Designing a minibinder against an XRE family transcriptional regulator

The target is an XRE family transcriptional regulator from Eubacteriales.

Target sequence: MCMAERIKKRRTAMGYTQQELANKLGLQKSAIAKYENGRVENIKRSVIKEMSRILECSPSYLLGWDVNIESSGAFVAKMLMDAEFTNYAKILFELPKEKRTKVYGYIDALKIDGE

Starting binder sequence: SERMKELKRLSTQLIAILLELASWQRSFSAFVASDDEADEDERMAAYKRQFQGIEKRHNSVVAKLAAL

Co-folded model of the target and the binder:
């Protein structure tokens, strides 16, 4: 998600119109429209500072300078947190793909029943 | 097994990368908040390059984990 989309998402989540956000930043509404349309190549540090404060998000989030933690963190957490889960995860990991696929099918069936 | 050894190795690398990212984020937030206006454009570009390096390494490790 790019900076333009993140600005719009945070502005709407905070309940601000483009005009209201512009007023808070000391900018014209047209400047906010340019940010939200991706029409800005360089954003000044002072604008990042005030926008991140007003929109209640980190500067790195605002600029799109982050990584997808869910894709990177969830697998590691499962390996570290539960000895029984870890033991079965090791077994599953070492199974031939054909057999792993059968286990996935059982998991899918249980998920449906348990919902 | 060799597959499990590789999983452990890649998971260790990922943790190190995520710790590096956290440190970078704190440094970038401090830079954004500072009153020091010296070389702002150059420092901003340096922060971007540092992030891009971290992102590249993160994505490479995630791809290798997914391929196991």
């Amino acid at each position: 998600m790019c900076m333009a989309e993140r600005i719009k998402k945070r502005r709407t989540a905070m309940g601000y119109t483009q005009q209201e956000l512009a007023n808070k930043l000391g900018l014209q509404k047209s400047a906010i429209a340019k940010y939200e349309n991706g029409r800005v190549e360089n954003i000044k540090r002072s604008v990042i500072k005030e926008m991140s404060r007003i929109l209640e998000c980190s500067p790195s989030y605002l600029l799109g300078w982050d990584v997808n933690i869910e894709s990177s963190g969830a697998f590691v957490a499962k390996m570290l947190m539960d000895a029984e889960f870890t033991n079965y995860a090791k077994i599953l990991f070492e199974l031939p793909k054909e057999k792993r696929t059968k286990v996935y099918g059982y998991i899918d069936a249980l998920k449906i029943d348990g919902e | 097994s060799e597959r499990m050894k590789e999983l452990k190795r890649l998971s260790t690398q990922l943790i190190a990368i995520l710790l590096e990212l956290a440190s970078w984020q704190r440094s970038f937030s401090a830079f954004v908040a500072s009153d020091d206006e010296a070389d702002e454009d150059e420092r901003m570009a340096a922060y971007k390059r540092q992030f891009q390096g971290i992102e590249k390494r993160h994505n490479s490790v995630v791809a290798k984990l997914a391929a196991l």

All structures and outcomes here are computed predictions, untested by experiment.

1. The first candidate carries F51W/H58F in the binder's second helix. F51 packs against target W65 and D66, while H58 touches target V67 and hydrogen-bonds to S72. Predicted engagement with the target intensifies, and this becomes the parent sequence. W51 keeps the packing and adds a hydrogen bond to the target's D66 backbone, which phenylalanine's ring cannot donate. F58 lies against target V67 and N68. Either mutation could explain the gain.

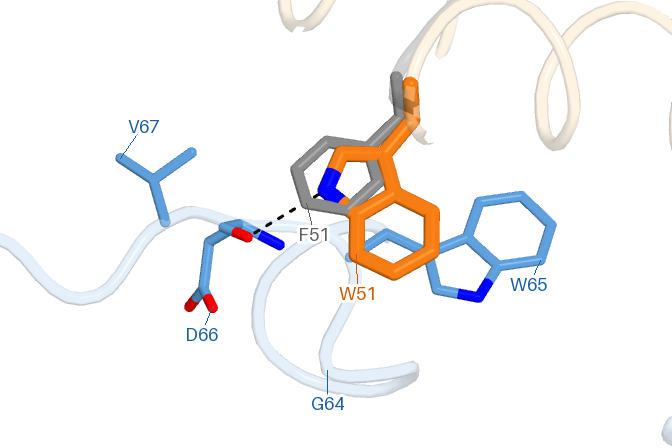
F51W beside target W65 and D66, with the old side chain gray, the new one orange and target residues blue. Here and below, any dashes link polar atoms that lie close in one sampled model; a bond that most other predictions lack is treated as absent in the text.

2. In F31W/Y47G/K48R, binder F31 contacts target R45, Y47 grazes target W65, and K48 rests on W65. Per the model, binding moves upward, and all three mutations are kept. W31 and G47 preserve the old contacts, while R48 adds a hydrogen bond to the target's E41 backbone, plausibly through arginine's longer reach. Binder Q25 also bonds to the target's W65 backbone. No mutation can be credited alone.

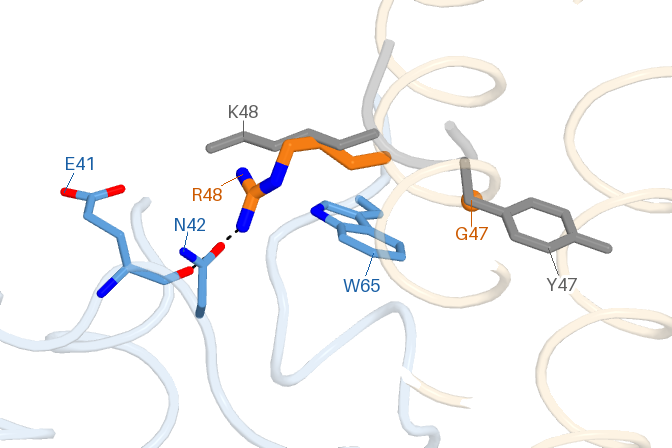
K48R and Y47G with target E41, N42 and W65.

3. I54A shortens a second-helix residue with no lasting target contact. In the prediction, it renders the binder much less sticky, and it is dropped. Binder W51 loses its bond to target D66, and E55 leaves target V67. Isoleucine may support these neighbors by packing within the binder.

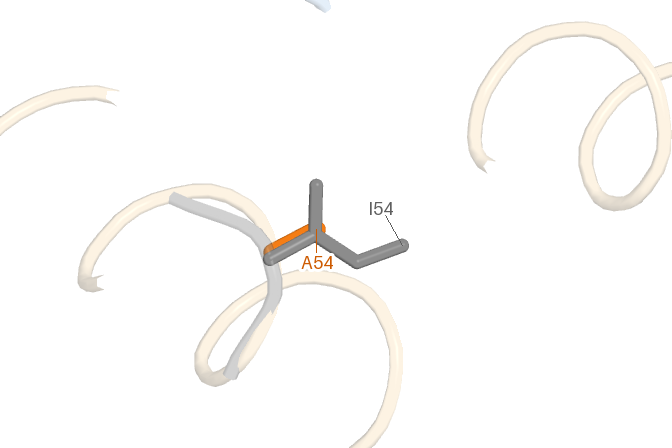
I54A, with no target residue close enough to draw.

4. Q25K replaces the first-helix glutamine that touches target S60 and bonds to the W65 backbone. The variant's engagement likely fades sharply, so Q25 stays. K25 forms a salt bridge with target D66, but the binder shifts, and the backbone bonds made by both Q25 and W51 disappear. The charge pair apparently cannot replace them.

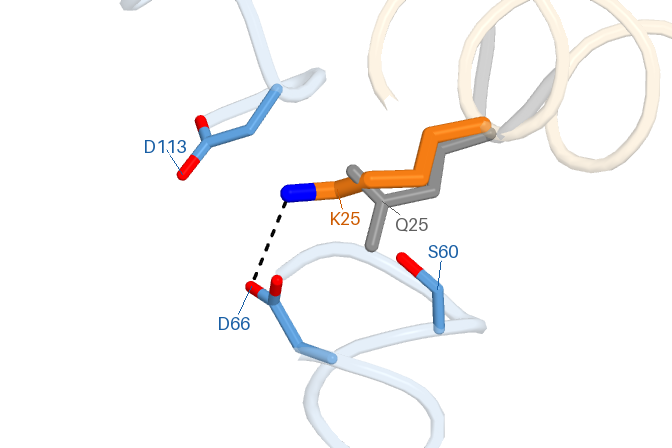
Q25K with target S60, D66 and D113, the old binder laid onto the new pose.

5. D39N/V61T/A66N alters one loop position and two second-helix positions, none in steady contact with the target. Modelled binding rises, making this the parent sequence. The new side chains also stay clear of the target, although binder L7 now meets target F75. The contacts do not readily explain the gain.

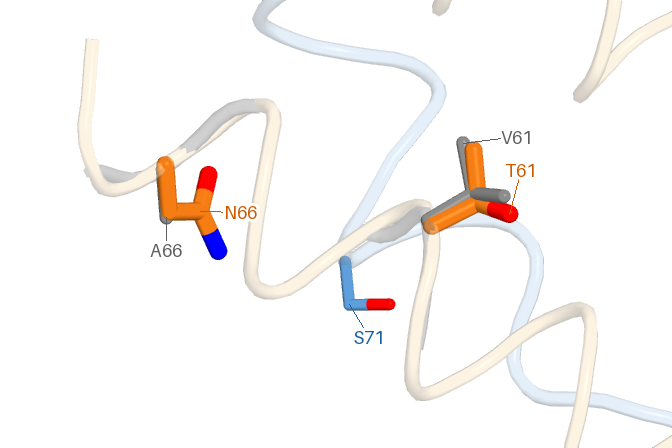
A66N and V61T near target S71, the old binder laid onto the new pose.

6. L21K/F28T/F58L changes three hydrophobic residues: L21 and F58 touch target V67, and F28 lies against target P59, L63 and W65. The computed result is a far less sticky binder, which is discarded. The model finds no reliable placement for it. Adding charge and removing rings probably spoils the nonpolar fit, though the individual effects are unresolved.

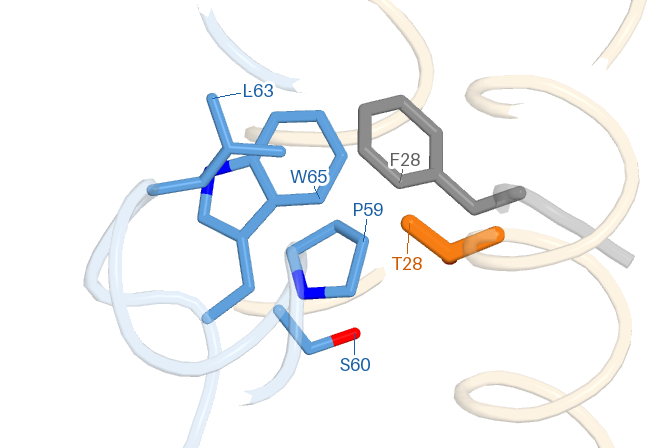
F28T with target P59, S60, L63 and W65.

7. Q25K is now applied to the newer parent sequence, where Q25 still contacts target S60 and the W65 backbone. Engagement likely fades, and the mutation is again left out. Lysine once more trades those contacts for a salt bridge to target D66. The repetition suggests that glutamine's neutral amide suits this site better.

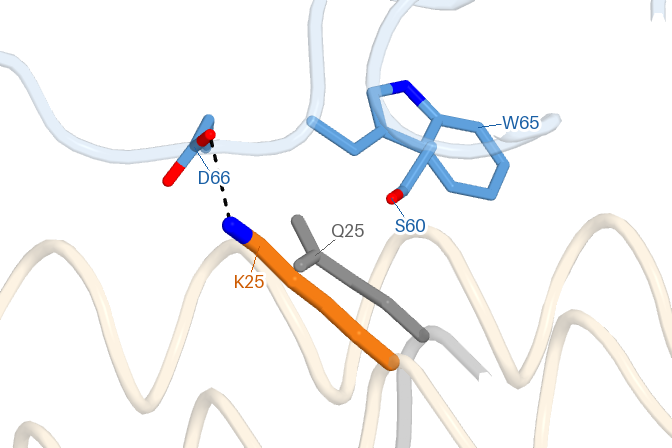
Q25K with target S60, W65 and D66.

8. E40G removes a second-helix side chain that packs against target R45 and forms a salt bridge with it. Per the model, binding moves neither up nor down to any clear degree, and the parent sequence stands. G40 makes no steady contact. The bridge appears dispensable, perhaps because other binder residues also hold R45.

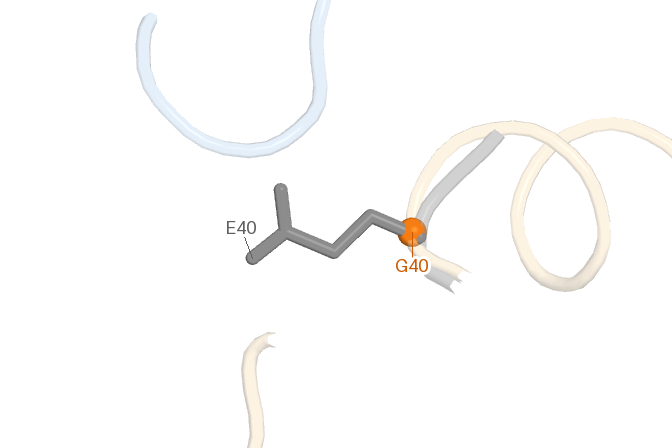
E40G, the old binder laid onto the new pose, with no target residue close enough to draw.

9. In E37N/E40R/R48L, loop residue E37 brushes target R45, E40 pairs with R45, and R48 contacts target W65 and the E41 backbone. The mutations render the binder much less sticky in the model and are not kept. No dependable bound arrangement emerges. Since E40 can be removed, likelier causes are repulsion between R40 and target R45, or leucine's inability to replace R48's hydrogen bond.

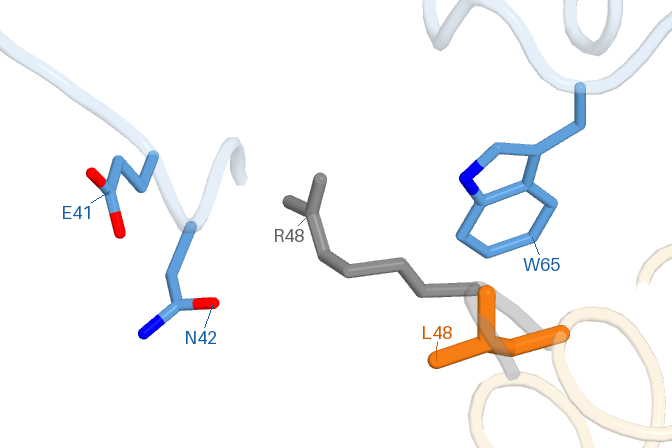
R48L with target E41, N42 and W65.

10. L7V/F28Y/W31Y falls within the first helix, where L7 touches target F75, F28 covers target P59, L63 and W65, and W31 contacts target R45. Expected engagement fades steeply, and the parent sequence is retained. V7 loses its contact, Y31 keeps those with R45, and Y28 reaches only W65. Tyrosine's hydroxyl may fit poorly in that nonpolar patch, but its effect is not isolated.

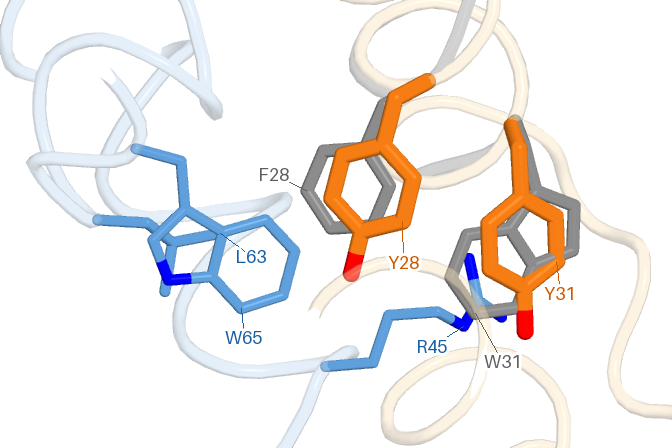
F28Y and W31Y with target R45, L63 and W65, the old binder laid onto the new pose.

11. S1H/W24I/L65V changes the binder's free-standing first residue, W24 against target W65, and L65 against target V76. Modelled binding moves far downward, so the candidate is dropped. H1 and I24 make no steady contact, V65 meets target K78 instead, and the binder's loop loses backbone bonds to target R45 and K49. The loss may reflect several small disturbances together.

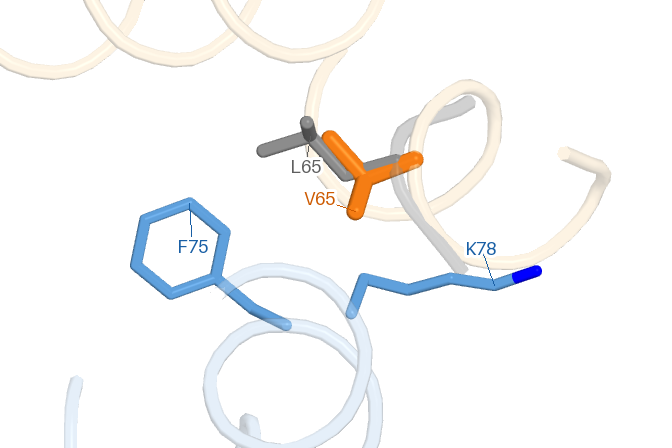
L65V with target F75 and K78, the old binder laid onto the new pose.

12. F28D alone replaces the ring that sits on target P59, L63 and W65. It is predicted to make the binder far less sticky, and F28 stays. The model cannot place this candidate with confidence. Aspartate offers little nonpolar surface and is costly to bury, so this result, like those containing T28 and Y28, suggests a preference for a large nonpolar ring.

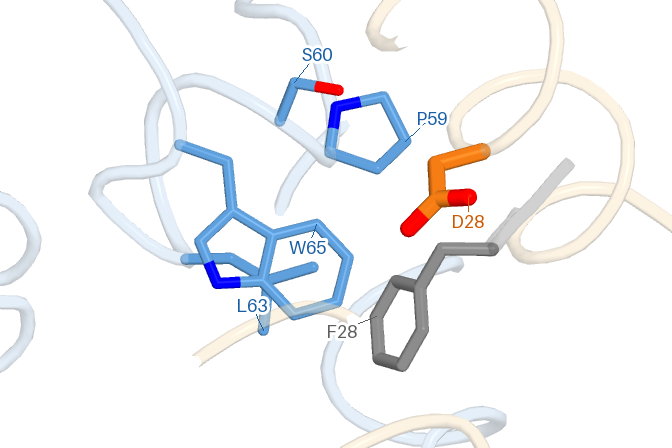
F28D with target P59, S60, L63 and W65.

13. In W24V/S29N/W51F, W24 touches target W65, S29 touches target P59, and W51 packs on target W65 and D66 while bonding to the D66 backbone. Engagement likely remains about steady, leaving the parent sequence unchanged. V24 loses contact and F51 loses the bond, but N29 gains hydrogen bonds to target S60. Gains and losses may cancel, and W24 is evidently not indispensable in this setting.

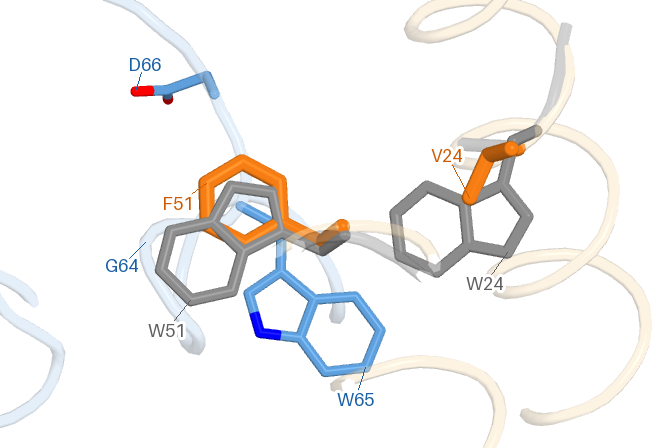
W51F and W24V with target G64, W65 and D66, the old binder laid onto the new pose.

14. S29N by itself changes the first-helix serine beside target P59. Per the model, binding moves upward, and this becomes the parent sequence. N29 still touches P59 and bonds to both the backbone and side chain of target S60. Asparagine's longer polar side chain probably supplies the gain, despite a few contacts lost nearby, which supports the idea of cancellation in candidate 13.

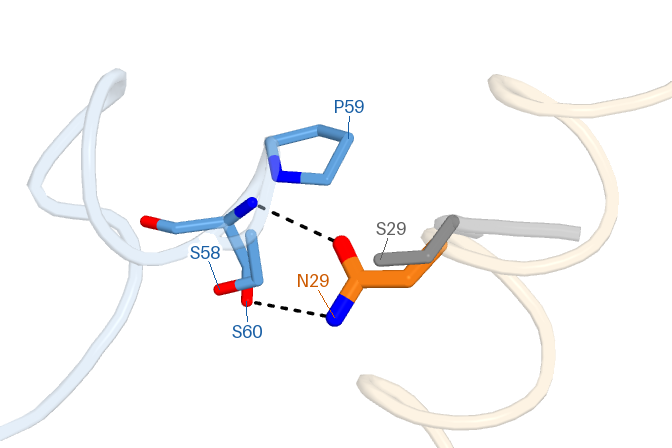
S29N with target S58, P59 and S60.

15. W31F/R48K/F58H restores three starting residues. W31 contacts target R45, R48 contacts target W65 and the E41 backbone, and F58 touches target V67. The reversions render the modelled binder less sticky and are not adopted. The binder shifts, and the hydrogen bonds from positions 31 and 48 vanish. H58 regains its bond to target S72, apparently without making up the difference.

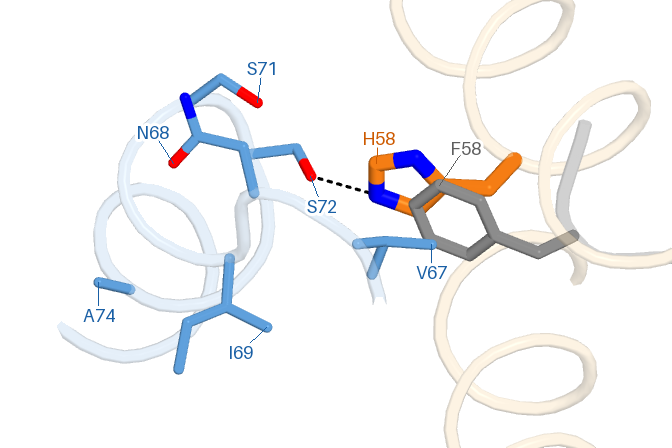
F58H with target V67, N68 and S72.

16. T12N/E37M changes T12, which has no steady target contact, and E37, which only skims target R45. Predicted engagement holds roughly steady, and neither mutation is kept. N12 stays clear and M37 still skims R45, so both positions seem peripheral.

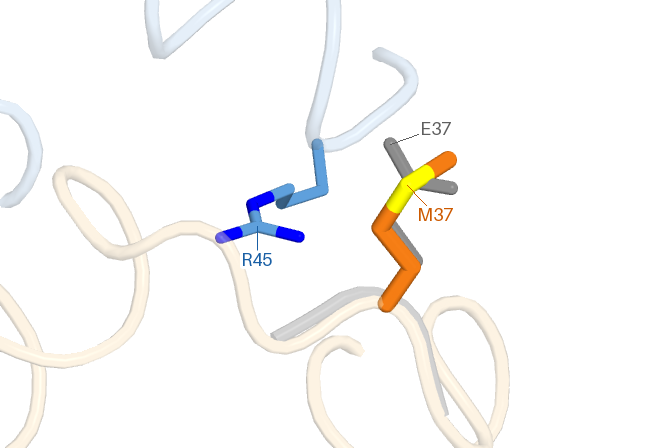
E37M with target R45, the old binder laid onto the new pose.

17. L7I alters a first-helix leucine that no longer contacts the target consistently. Computed binding moves neither up nor down appreciably, and L7 remains. Isoleucine makes no lasting contact either, as might be expected of a conservative swap outside the main interface.

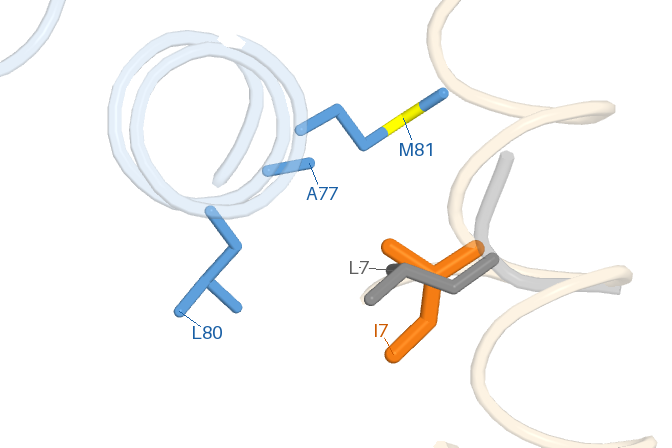
L7I near target A77, L80 and M81.

18. In S11D/E55V/F58V, S11 has no steady target contact, while E55 and F58 both pack against target V67. The mutations are predicted to leave the binder less sticky and are rejected. The binder shifts: V58 still touches V67, but V55 only grazes it and target D66. Short, branched valines may cover this site poorly and weaken the helix, though D11 could also contribute.

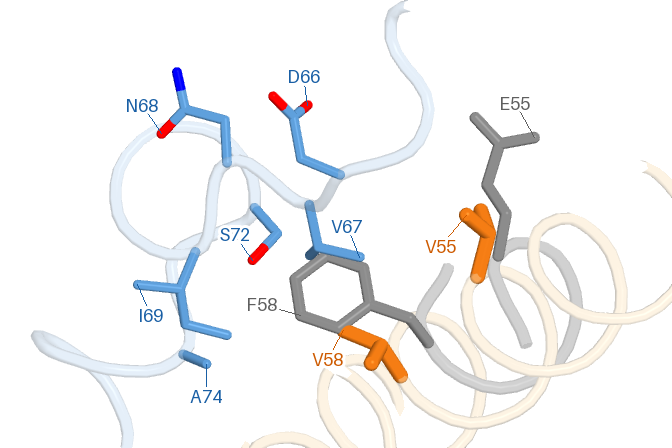
F58V and E55V with target D66, V67, N68 and S72.

The best design is candidate 14, which combines F51W/H58F, F31W/Y47G/K48R, D39N/V61T/A66N and S29N. Its interface is modelled with confidence, and its predicted binding is far better than that of the starting design.

Final binder sequence: SERMKELKRLSTQLIAILLELASWQRSFNAWVASDDEANEDERMAAGRRQWQGIEKRFNSTVAKLNAL

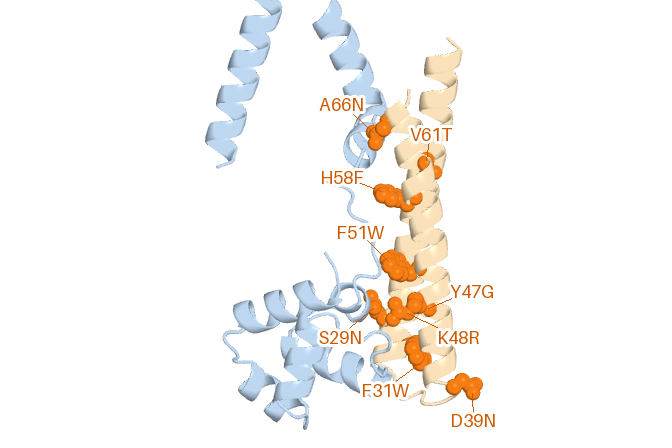
The final complex, with the target pale blue, the binder pale orange and side chains that differ from the start as orange spheres.

Against this target, the predictions favor nonpolar packing bordered by hydrogen bonds to the target's backbone. Binder position 28 wants phenylalanine against target L63 and W65. Neutral amides suit positions 25 and 29, bonding to target W65 and S60. On evidence from combined mutations, the model also prefers W31 at target R45, R48 reaching target E41, W51 bonding to target D66, and L21, E55 and F58 around target V67. Binder I54 is worth keeping even without a steady target contact.

The predictions argue against small or charged residues at binder position 28, lysine at 25, alanine at 54 and, less certainly, arginine at 40 facing target R45. Salt bridges are a poor guide here: removing the one from E40 changes little, while gaining one through K25 accompanies weaker predicted binding.